Antibody Fv design against a bacterial DUF2846 protein

An arginine on a target loop was the most distinctive residue of this site, contacted by both the heavy and the light chain of the starting antibody Fv. The target was a bacterial DUF2846 domain-containing protein, possibly just one domain of it. All structures were predicted, and every effect on binding was judged by scoring those models, without any measurement.

Target sequence: MATGGTLILERNSERDIKFRDMYVLVDDMPEENVLFGQSLEVPLAPGEHRLRITNRLFHDEATFTVHEGETVRFTGINVLKPGVLNLVAMASGGVVYKPVLERN

Starting Fv: VH: QVQLLQGGAGLLKPSETLSLTCAVYGGSLSGYLWSWIRQPPGKGLEWIGEIFYEGNINYNPSLESRISISVDTSKNQVFLRVRFVTAADTAVYFCSGDPVLGPDTNALDIWGQGTMVTVSS VL: DIVMTQSPLSLPVTPGEPASISCRSSQSLLASNGNSYLVWYLQKPGQAPHLLIYLASNRASGVPGRFSGSGSGTDFTLKISRVEVEDVGVYYCMQTRRLPYTFGQGTKLEIK

Co-folded model of the target and the binder:
């Protein structure tokens, strides 16, 4: 009998710059590194949880509730800041990429 | 091609504040994740902390209460401050950069020349 | 904190001979993404450290091919296939798996 639910974090968005690790912290669990194209599946007890992602440069956080038997899905994206192409920004020194959590 | 030139005070008395600068030439502050590392005379290396431009700052917990790392974008410089120094803070201090454009190596690719800091006993 | 232990601490070698330096971590440096977060540096006398190997086995740009890194998890090795006089200095491993990042105590390679 299942006693809780599941968090799935995927890193597969076309908006992702597709490099740099994404560091994923769920509650006080050990941090994990997720590459583009990978996913992380975490069994969780029912109740409120925290999800933090970072690329070591910036971070983003979300809180969410897991119900018994529920799967909660997020997409983590290392996205280039608006107004520039995703490949060139860092060379100019004026554009950065940031991690963004999006709930599916 | 990016070069780091360090500056700041070299001789301090106990309880003073250590202030060091790392000037970045030939590149942008936003091109690297910047770290400070120290090396006591004749000893190994200790990671002090890191900063990205206007983003995250991480400190070694052993020093966190006494240190701050910051940037000045107008001067293209990275700074380290260490408050309440003691003889144990005597070391060569290095600034170093981990490139942010490209694969995440988590490796310190460019290094400043080092600044010797001596705290009298 | 992850403790990094290097051996040997002193490594006298004759030019032209191979050298091998071991680095062991108190916790696994292997992430679920398949990478081991282990870096090697050389600090030549009077200089800042410079990067040799990242992610356990990748040679940094400009590093001679005689340097190679291997290992995964907790046990890592740096090898120099034929030591040259300019290779003298102190070799450090560093883990970047968990904050705070930590270094091994160093291995001094010197010509005997």
């Amino acid at each position: 009998m299942a006693t809780g639910g599941t968090l799935i974090l995927e890193r597969n968005s076309e908006r992702d710059i597709k490099f740099r690790d994404m560091y994923v912290l769920v509650d006080d669990m050990p941090e994990e590194n997720v590459l583009f194209g990978q996913s992380l599946e975490v069994p969780l007890a029912p109740g409120e949880h925290r999800l933090r992602i970072t690329n070591r440069l910036f971070h983003d956080e979300a809180t969410f509730t897991v119900h018994e038997g529920e799967t909660v899905r997020f997409t983590g994206i290392n996205v280039l800041k608006p107004g520039v192409l995703n490949l060139v920004a860092m060379a100019s020194g004026g554009v950065v990429y940031k991690p963004v959590l999006e709930r599916n | 091609q990016v070069q780091l030139l360090q500056g700041g005070a070299g001789l301090l008395k106990p309880s003073e504040t250590l202030s060091l600068t790392c000037a970045v030439y030939g590149g942008s502050l936003s091109g690297y994740l910047w770290s400070w590392i120290r090396q006591p005379p004749g000893k190994g290396l200790e990671w002090i902390g890191e900063i990205f431009y206007e983003g995250n700052i991480n400190y070694n917990p052993s020093l966190e209460s006494r240190i701050s790392i910051s940037v000045d974008t107008s001067k293209n410089q990275v700074f380290l401050r260490v408050r309440f120094v003691t003889a144990a803070d005597t070391a060569v201090y290095f600034c170093s950069g981990d490139p942010v454009l490209g694969p995440d190596t988590n490796a310190l690719d460019i290094w400043g020349q080092g600044t010797m800091v001596t705290v009298s006993s | 904190d992850i403790v990094m232990t290097q051996s040997p601490l002193s490594l006298p070698v004759t030019p032209g001979e191979p050298a091998s330096i071991s680095c062991r971590s108190s916790q696994s440096l292997l992430a679920s993404n398949g990478n081991s977060y282990l870096v090697w540096y050389l600090q030549k006398p009077g200089q800042a450290p410079h990067l040799l190997i990242y992610l356990a086995s990748n040679r940094a740009s400009g590093v001679p091919g005689r340097f190679s890194g291997s290992g995964s998890g907790t046990d890592f090795t740096l090898k120099i296939s034929r030591v040259e006089v300019e290779d003298v200095g102190v070799y450090y491993c560093m883990q970047t798996r968990r904050l705070p990042y930590t270094f091994g105590q160093g291995t001094k390679l010197e010509i005997k």

Numbering runs sequentially along each chain shown. The arginine, target R56, lay beside the hydrophobic L57 and F58. The heavy chain also met target R20 and D21, while the light chain covered target E31, E32 and N33. Each trial was built on, and compared with, the best design so far, called the incumbent.

Trial 1. Heavy N106E, in CDR-H3, was predicted to be strongly deleterious. The asparagine had hydrogen-bonded to target Y23 and R56. Glutamate kept the bond to Y23 and formed a salt bridge with R56. That arginine already paired with heavy E50, D98 and D104, so another carboxylate may have overcrowded the area with negative charge.

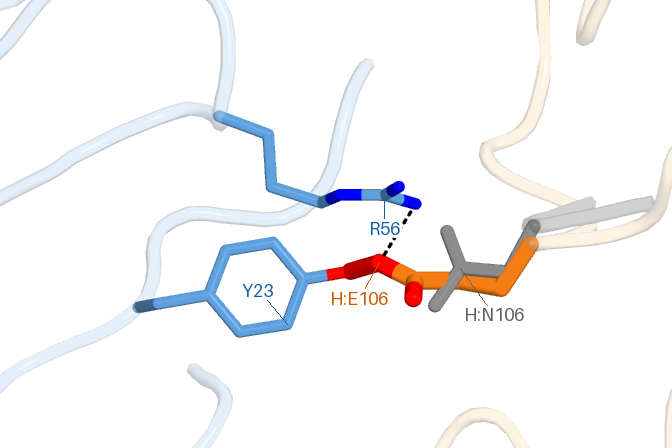
Heavy N106E with target Y23 and R56, showing the old side chain in gray, the new one in orange and target residues in blue. These views use one predicted model apiece and draw its polar contacts as dashes; the text follows the consensus of the predictions, so the two can differ.

Trial 2. With heavy L101F and light S32K, predicted binding was improved, and both were carried forward. In CDR-H3, leucine had only grazed target F19, whereas phenylalanine rested against F19 and V95, plausibly burying more hydrophobic surface. In CDR-L1, lysine lay along target E32 and bonded to it through its own backbone, replacing the serine's hydrogen bond. Neither swap was tested alone.

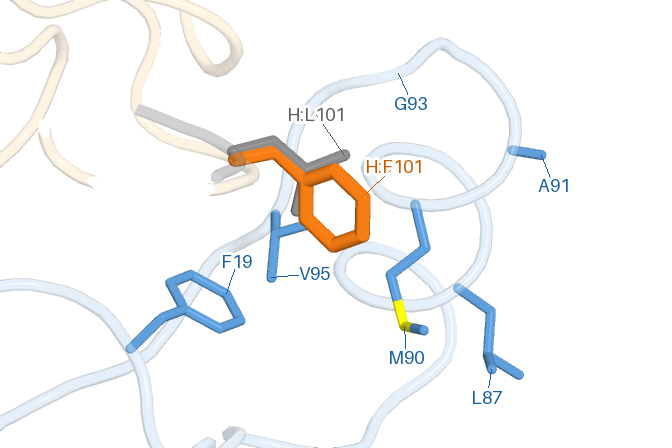
Heavy L101F with target F19, M90, V95 and their neighbors.

Trial 3. Light R97G, in CDR-L3, was far inferior by the score. The arginine had made a salt bridge with target E32 and a hydrogen bond to target N33, and glycine held no lasting contact. Losing these charged and polar interactions was the likely cause, though glycine may also have loosened the loop.

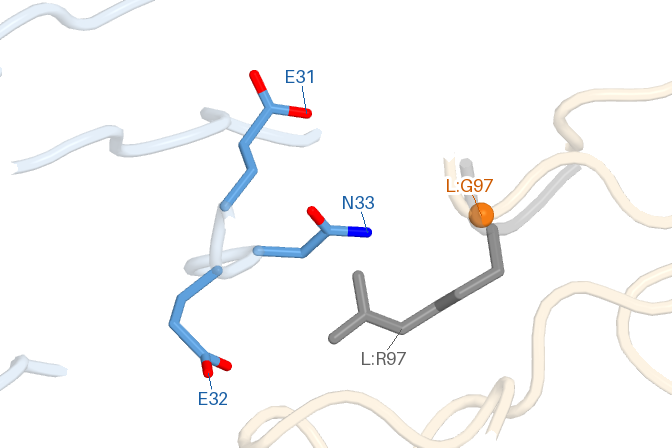
Light R97G with target E31, E32 and N33.

Trial 4. The predicted effect of heavy N56D, in CDR-H2, was positive, and this design became the incumbent. Aspartate preserved the main-chain hydrogen bond with target L57, the contacts with L57 and F58, and the hydrogen bond to H59, against which it now also nestled. It gave up bonds to target T54 and the F58 backbone, while heavy D98 gained a salt bridge with target R20. A negative charge may have suited nearby target R52, but the contacts did not clearly explain the gain.

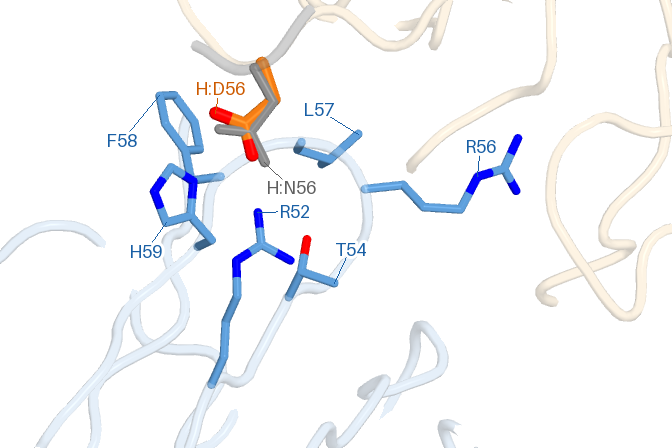
Heavy N56D with target R52, T54 and R56 through H59.

Trial 5. Heavy L33M, in CDR-H1, reduced predicted binding. Methionine touched target R56 and L57 just as leucine had, but heavy D98 lost its salt bridge with R56. The branched, less flexible leucine may have fitted this spot better.

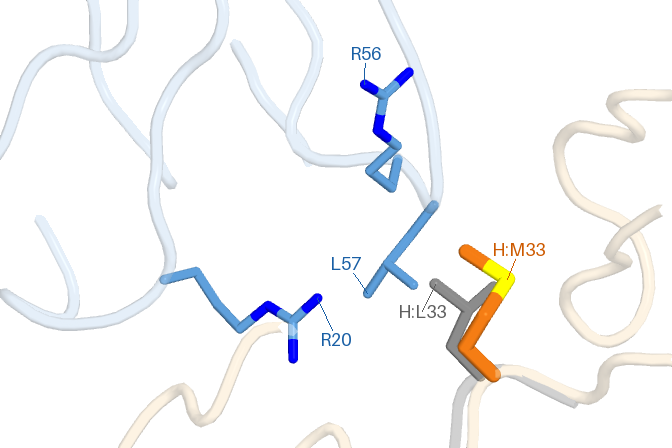
Heavy L33M with target R20, R56 and L57.

Trial 6. Heavy L33F with heavy E50W was predicted to be deleterious. Phenylalanine lost the leucine's hold on target R56 and L57. Tryptophan, in CDR-H2, leaned on R56 where glutamate had formed a salt bridge, and light Y101 no longer lay against that arginine. The pair of aromatic rings was perhaps too bulky for the space.

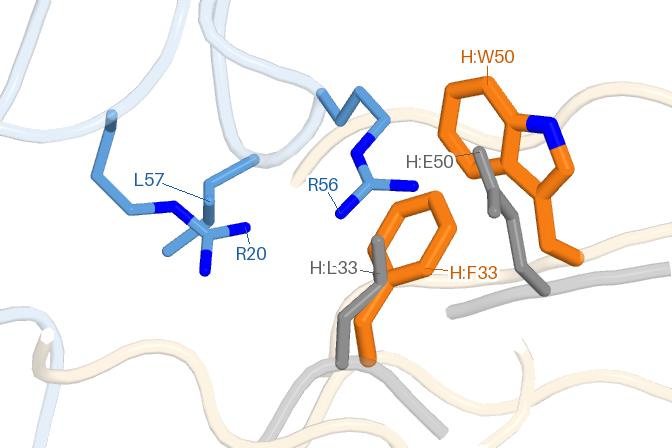
Heavy L33F and E50W with target R20, R56 and L57.

Trial 7. Heavy G31N, Y53T and D98S, together with light N33S, were superior by the score, and all entered the incumbent. In CDR-H1, N31 gained contact with target G93, while heavy 53 had no steady contact before or after. S98 gave up the aspartate's salt bridges with target R20 and R56, so these were evidently not essential. In CDR-L1, serine stayed against target N33 and L35, trading a bond to the N33 backbone for one from its own backbone to target Q38. No single swap could be credited.

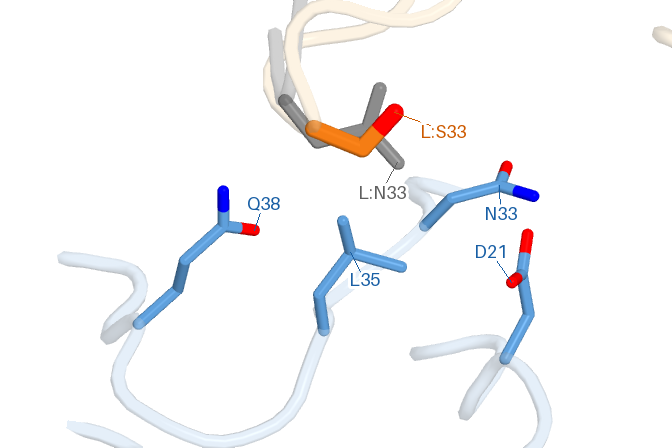
Light N33S with target D21, N33, L35 and Q38.

Trial 8. Heavy E54D with light S33T had a large negative predicted effect. In CDR-H2, E54 had only brushed target F58. Aspartate settled against F58, bonded to target H59 and took over the main-chain bond to target L57 from heavy D56. Heavy L33 also lost L57, and heavy F52 lost F58, which suggested a shifted binding arrangement. Light T33 kept target N33 and L35 but lost the bond to Q38.

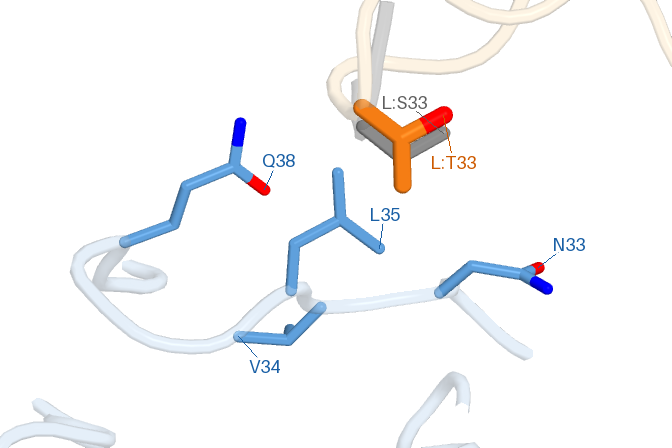
Light S33T with target N33, V34, L35 and Q38.

Trial 9. Heavy T53A, in CDR-H2, was predicted to be neutral, and the incumbent stood. Neither side chain made steady contact with the target, which probably explained the tolerance.

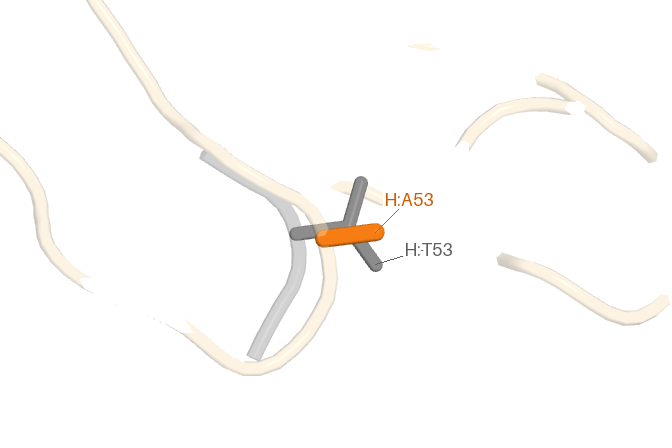
Heavy T53A, with no target residue close enough to be drawn.

Trial 10. Predicted binding was sharply reduced by heavy D56F with light Y37H. Phenylalanine kept the main-chain bond to target L57 and touched R56 and H59, but could not hydrogen-bond to H59 and no longer sat against L57 and F58. In CDR-L1, tyrosine had hydrogen-bonded to target D21 and N33, which the shorter histidine scarcely reached. Either loss could have mattered.

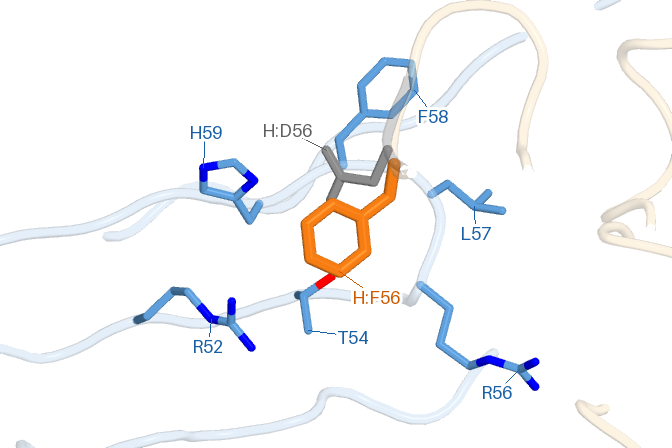
Heavy D56F with target R52, T54 and R56 through H59.

Trial 11. Heavy D56E, F101W and D104F, with light K32T, were predicted to be strongly deleterious. E56 added a salt bridge with target R52 and a hydrogen bond to T54. W101 touched target F19, V95 and Y97, where the incumbent's phenylalanine now lay on M90 and Y97. Light T32 left target E32 for the N33 backbone. In CDR-H3, F104 lost the aspartate's salt bridge with target R20 and made no steady contact, and heavy E50 lost its pairing with target R56. These losses may have outweighed the additions.

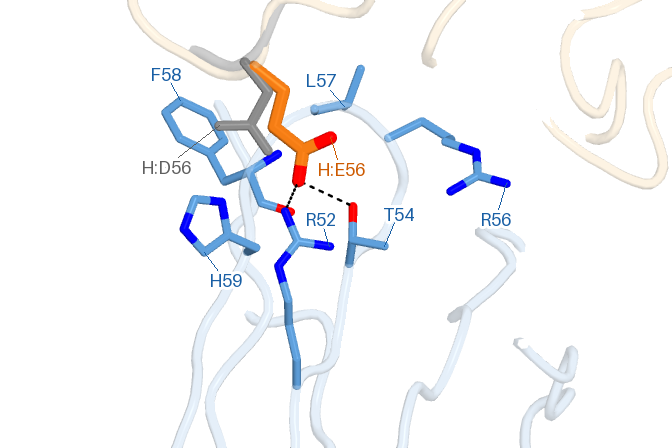
Heavy D56E with target R52, T54 and R56 through H59.

Trial 12. Heavy E50M left predicted binding essentially unchanged and was not kept. Methionine replaced the salt bridge to target R56 with nonpolar contact. Heavy L33 and light Y101 lost touch with R56, while light L99 gained it. Packing against the arginine could apparently stand in for charge pairing here.

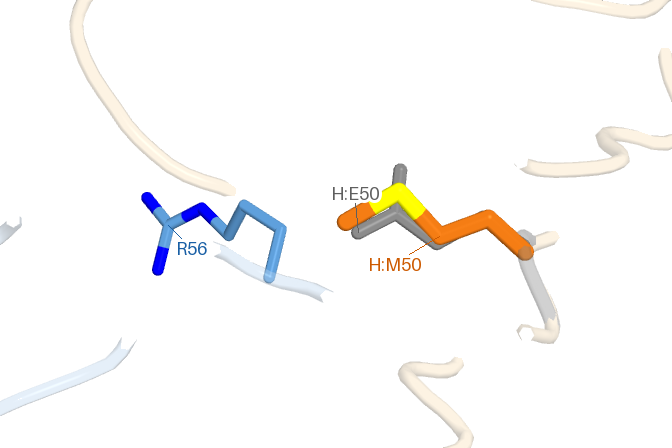
Heavy E50M with target R56.

Trial 13. Heavy D56K, F101W and G102T, with light R98Y, were far inferior by the score. K56 lost the hydrogen bond to target H59 and put a positive charge near target R52, probably a repulsive pairing. W101 exchanged target M90 for L80, V95 and V96 while keeping Y97, and the T102 backbone bonded to target R20. In CDR-L3, Y98 only skimmed target E31, where arginine had lain along P30 and E31 and bonded to the E31 backbone. Light R97 also lost its bond to target N33. The swaps' separate effects were unresolved.

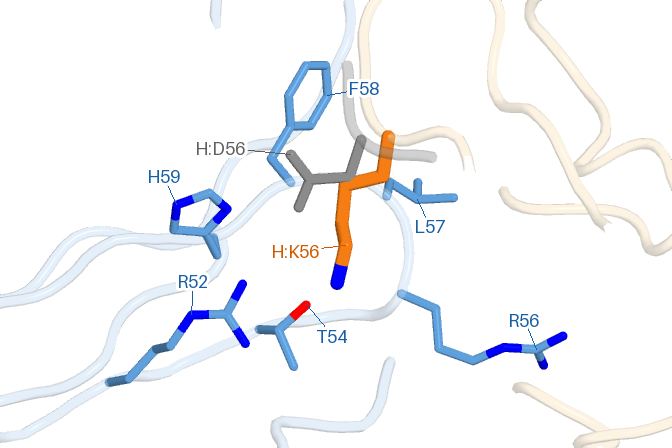
Heavy D56K with target R52, T54 and R56 through H59.

Trial 14. For light K32V with light R98L, the predicted effect was negligible, so the incumbent remained. Valine kept the backbone bond and contact with target E32 and also reached target L40. Leucine gave up nearly all of the arginine's contact with target P30 and E31. Neither positive charge seemed essential, although a gain and a loss might have canceled.

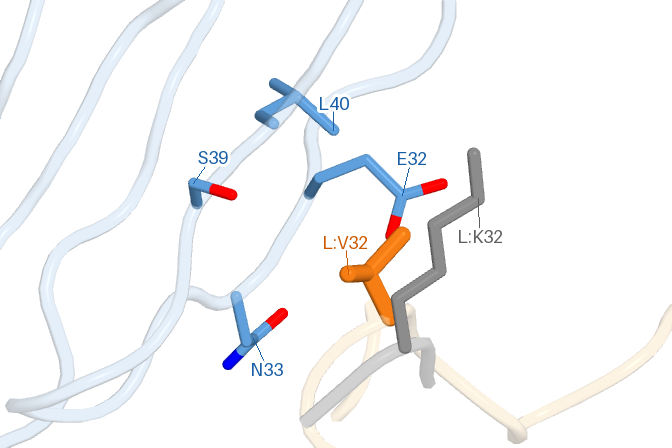
Light K32V with target E32, N33, S39 and L40.

Trial 15. Heavy E54D with light Y101S greatly reduced predicted binding. As in trial 8, D54 bonded to the target L57 backbone and to H59, and heavy L33 lost L57. In CDR-L3, serine lost the tyrosine's hydrogen bond and packing with target R56, and heavy E50 lost its salt bridge to that residue. The recurring shift cast suspicion on E54D, but it was never tried alone.

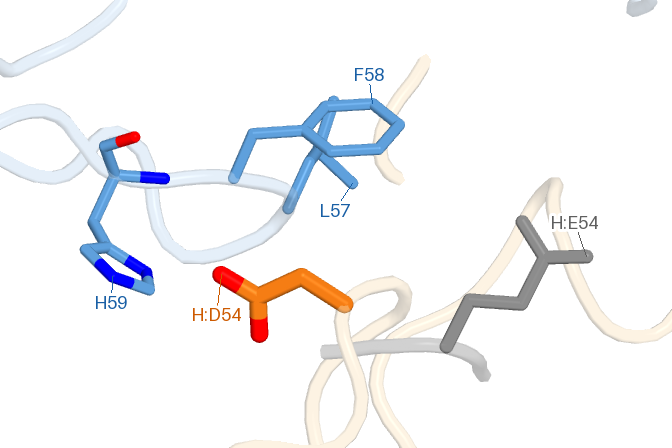
Heavy E54D with target L57, F58 and H59, the old binder laid onto the new pose.

Trial 16. Heavy S28P, F52W and E54Y, with light R98T, had a negative predicted effect. In CDR-H1, P28 touched target S92, where serine had grazed G93. In CDR-H2, W52 kept target L57 and F58 but exchanged V95 for V96, and Y54 reached target L85 and A89. Light T98 lost target P30 and E31, and heavy D56 no longer rested on target H59. The added hydrophobic contact brought no net benefit, for reasons the contacts left unclear.

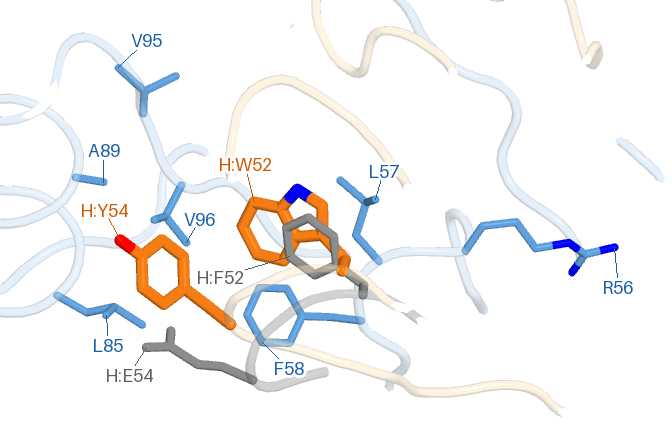
Heavy F52W and E54Y with target L57, F58, L85, A89, V95 and V96.

Trial 17. Heavy D56S with light R97F was predicted to be highly deleterious. Serine bonded to the target L57 backbone but lost the aspartate's packing and its bond to H59. Phenylalanine made only glancing contact with target E31 and N33 and could not pair with E32. As in trial 3, removing light R97 accompanied a large drop, though the heavy swap may have contributed.

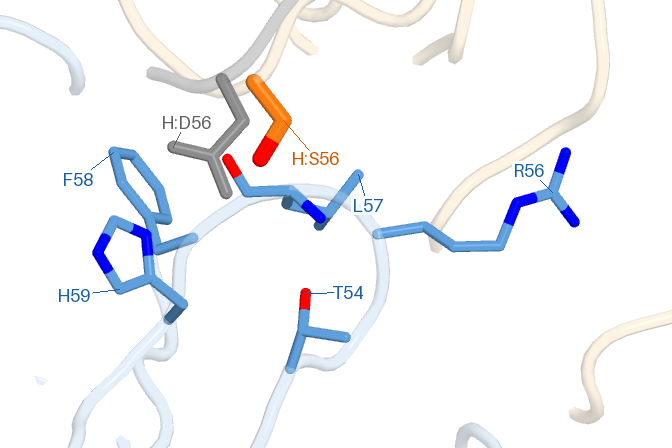
Heavy D56S with target T54 and R56 through H59.

The best design overall came from trial 7 and was far superior to the start by the score, with a confidently predicted interface. It carried heavy G31N, Y53T, N56D, D98S and L101F, and light S32K and N33S.

Final Fv: VH: QVQLLQGGAGLLKPSETLSLTCAVYGGSLSNYLWSWIRQPPGKGLEWIGEIFTEGDINYNPSLESRISISVDTSKNQVFLRVRFVTAADTAVYFCSGSPVFGPDTNALDIWGQGTMVTVSS VL: DIVMTQSPLSLPVTPGEPASISCRSSQSLLAKSGNSYLVWYLQKPGQAPHLLIYLASNRASGVPGRFSGSGSGTDFTLKISRVEVEDVGVYYCMQTRRLPYTFGQGTKLEIK

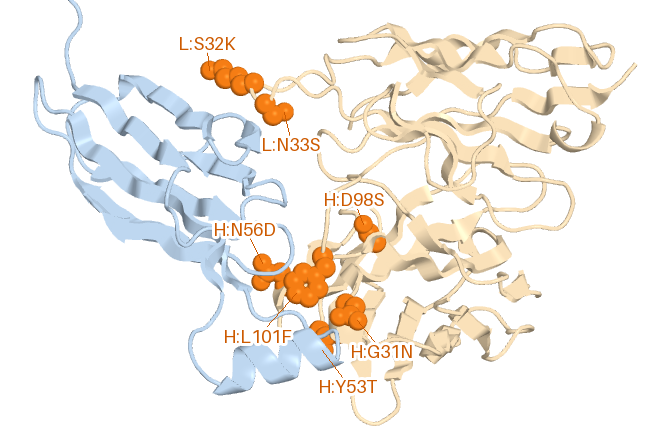
The final complex, with the target in pale blue, the binder in pale orange and side chains that differ from the start as orange spheres.

For this target, the predictions favored a hydrophobic hold on the R56–F58 loop, with leucine at heavy 33 and phenylalanine at heavy 52, and aspartate at heavy 56 bonding to target L57 and H59. They most clearly favored arginine at light 97, facing target E32 and N33, and neutral asparagine over glutamate at heavy 106. The best design also used heavy F101 against target M90 and Y97, heavy D104 against target R20, light Y37 against target D21 and N33, and light Y101 against target R56, although these were only varied alongside other swaps. Heavy 50 accepted glutamate or methionine, heavy 53 threonine or alanine, and light 32 and 98 accepted aliphatic residues as a pair. The predictions argued against adding acid at heavy 106 or removing light R97 and, less certainly, against crowding target R56 with large rings, placing positive charge near target R52, or shifting CDR-H2 along the target loop.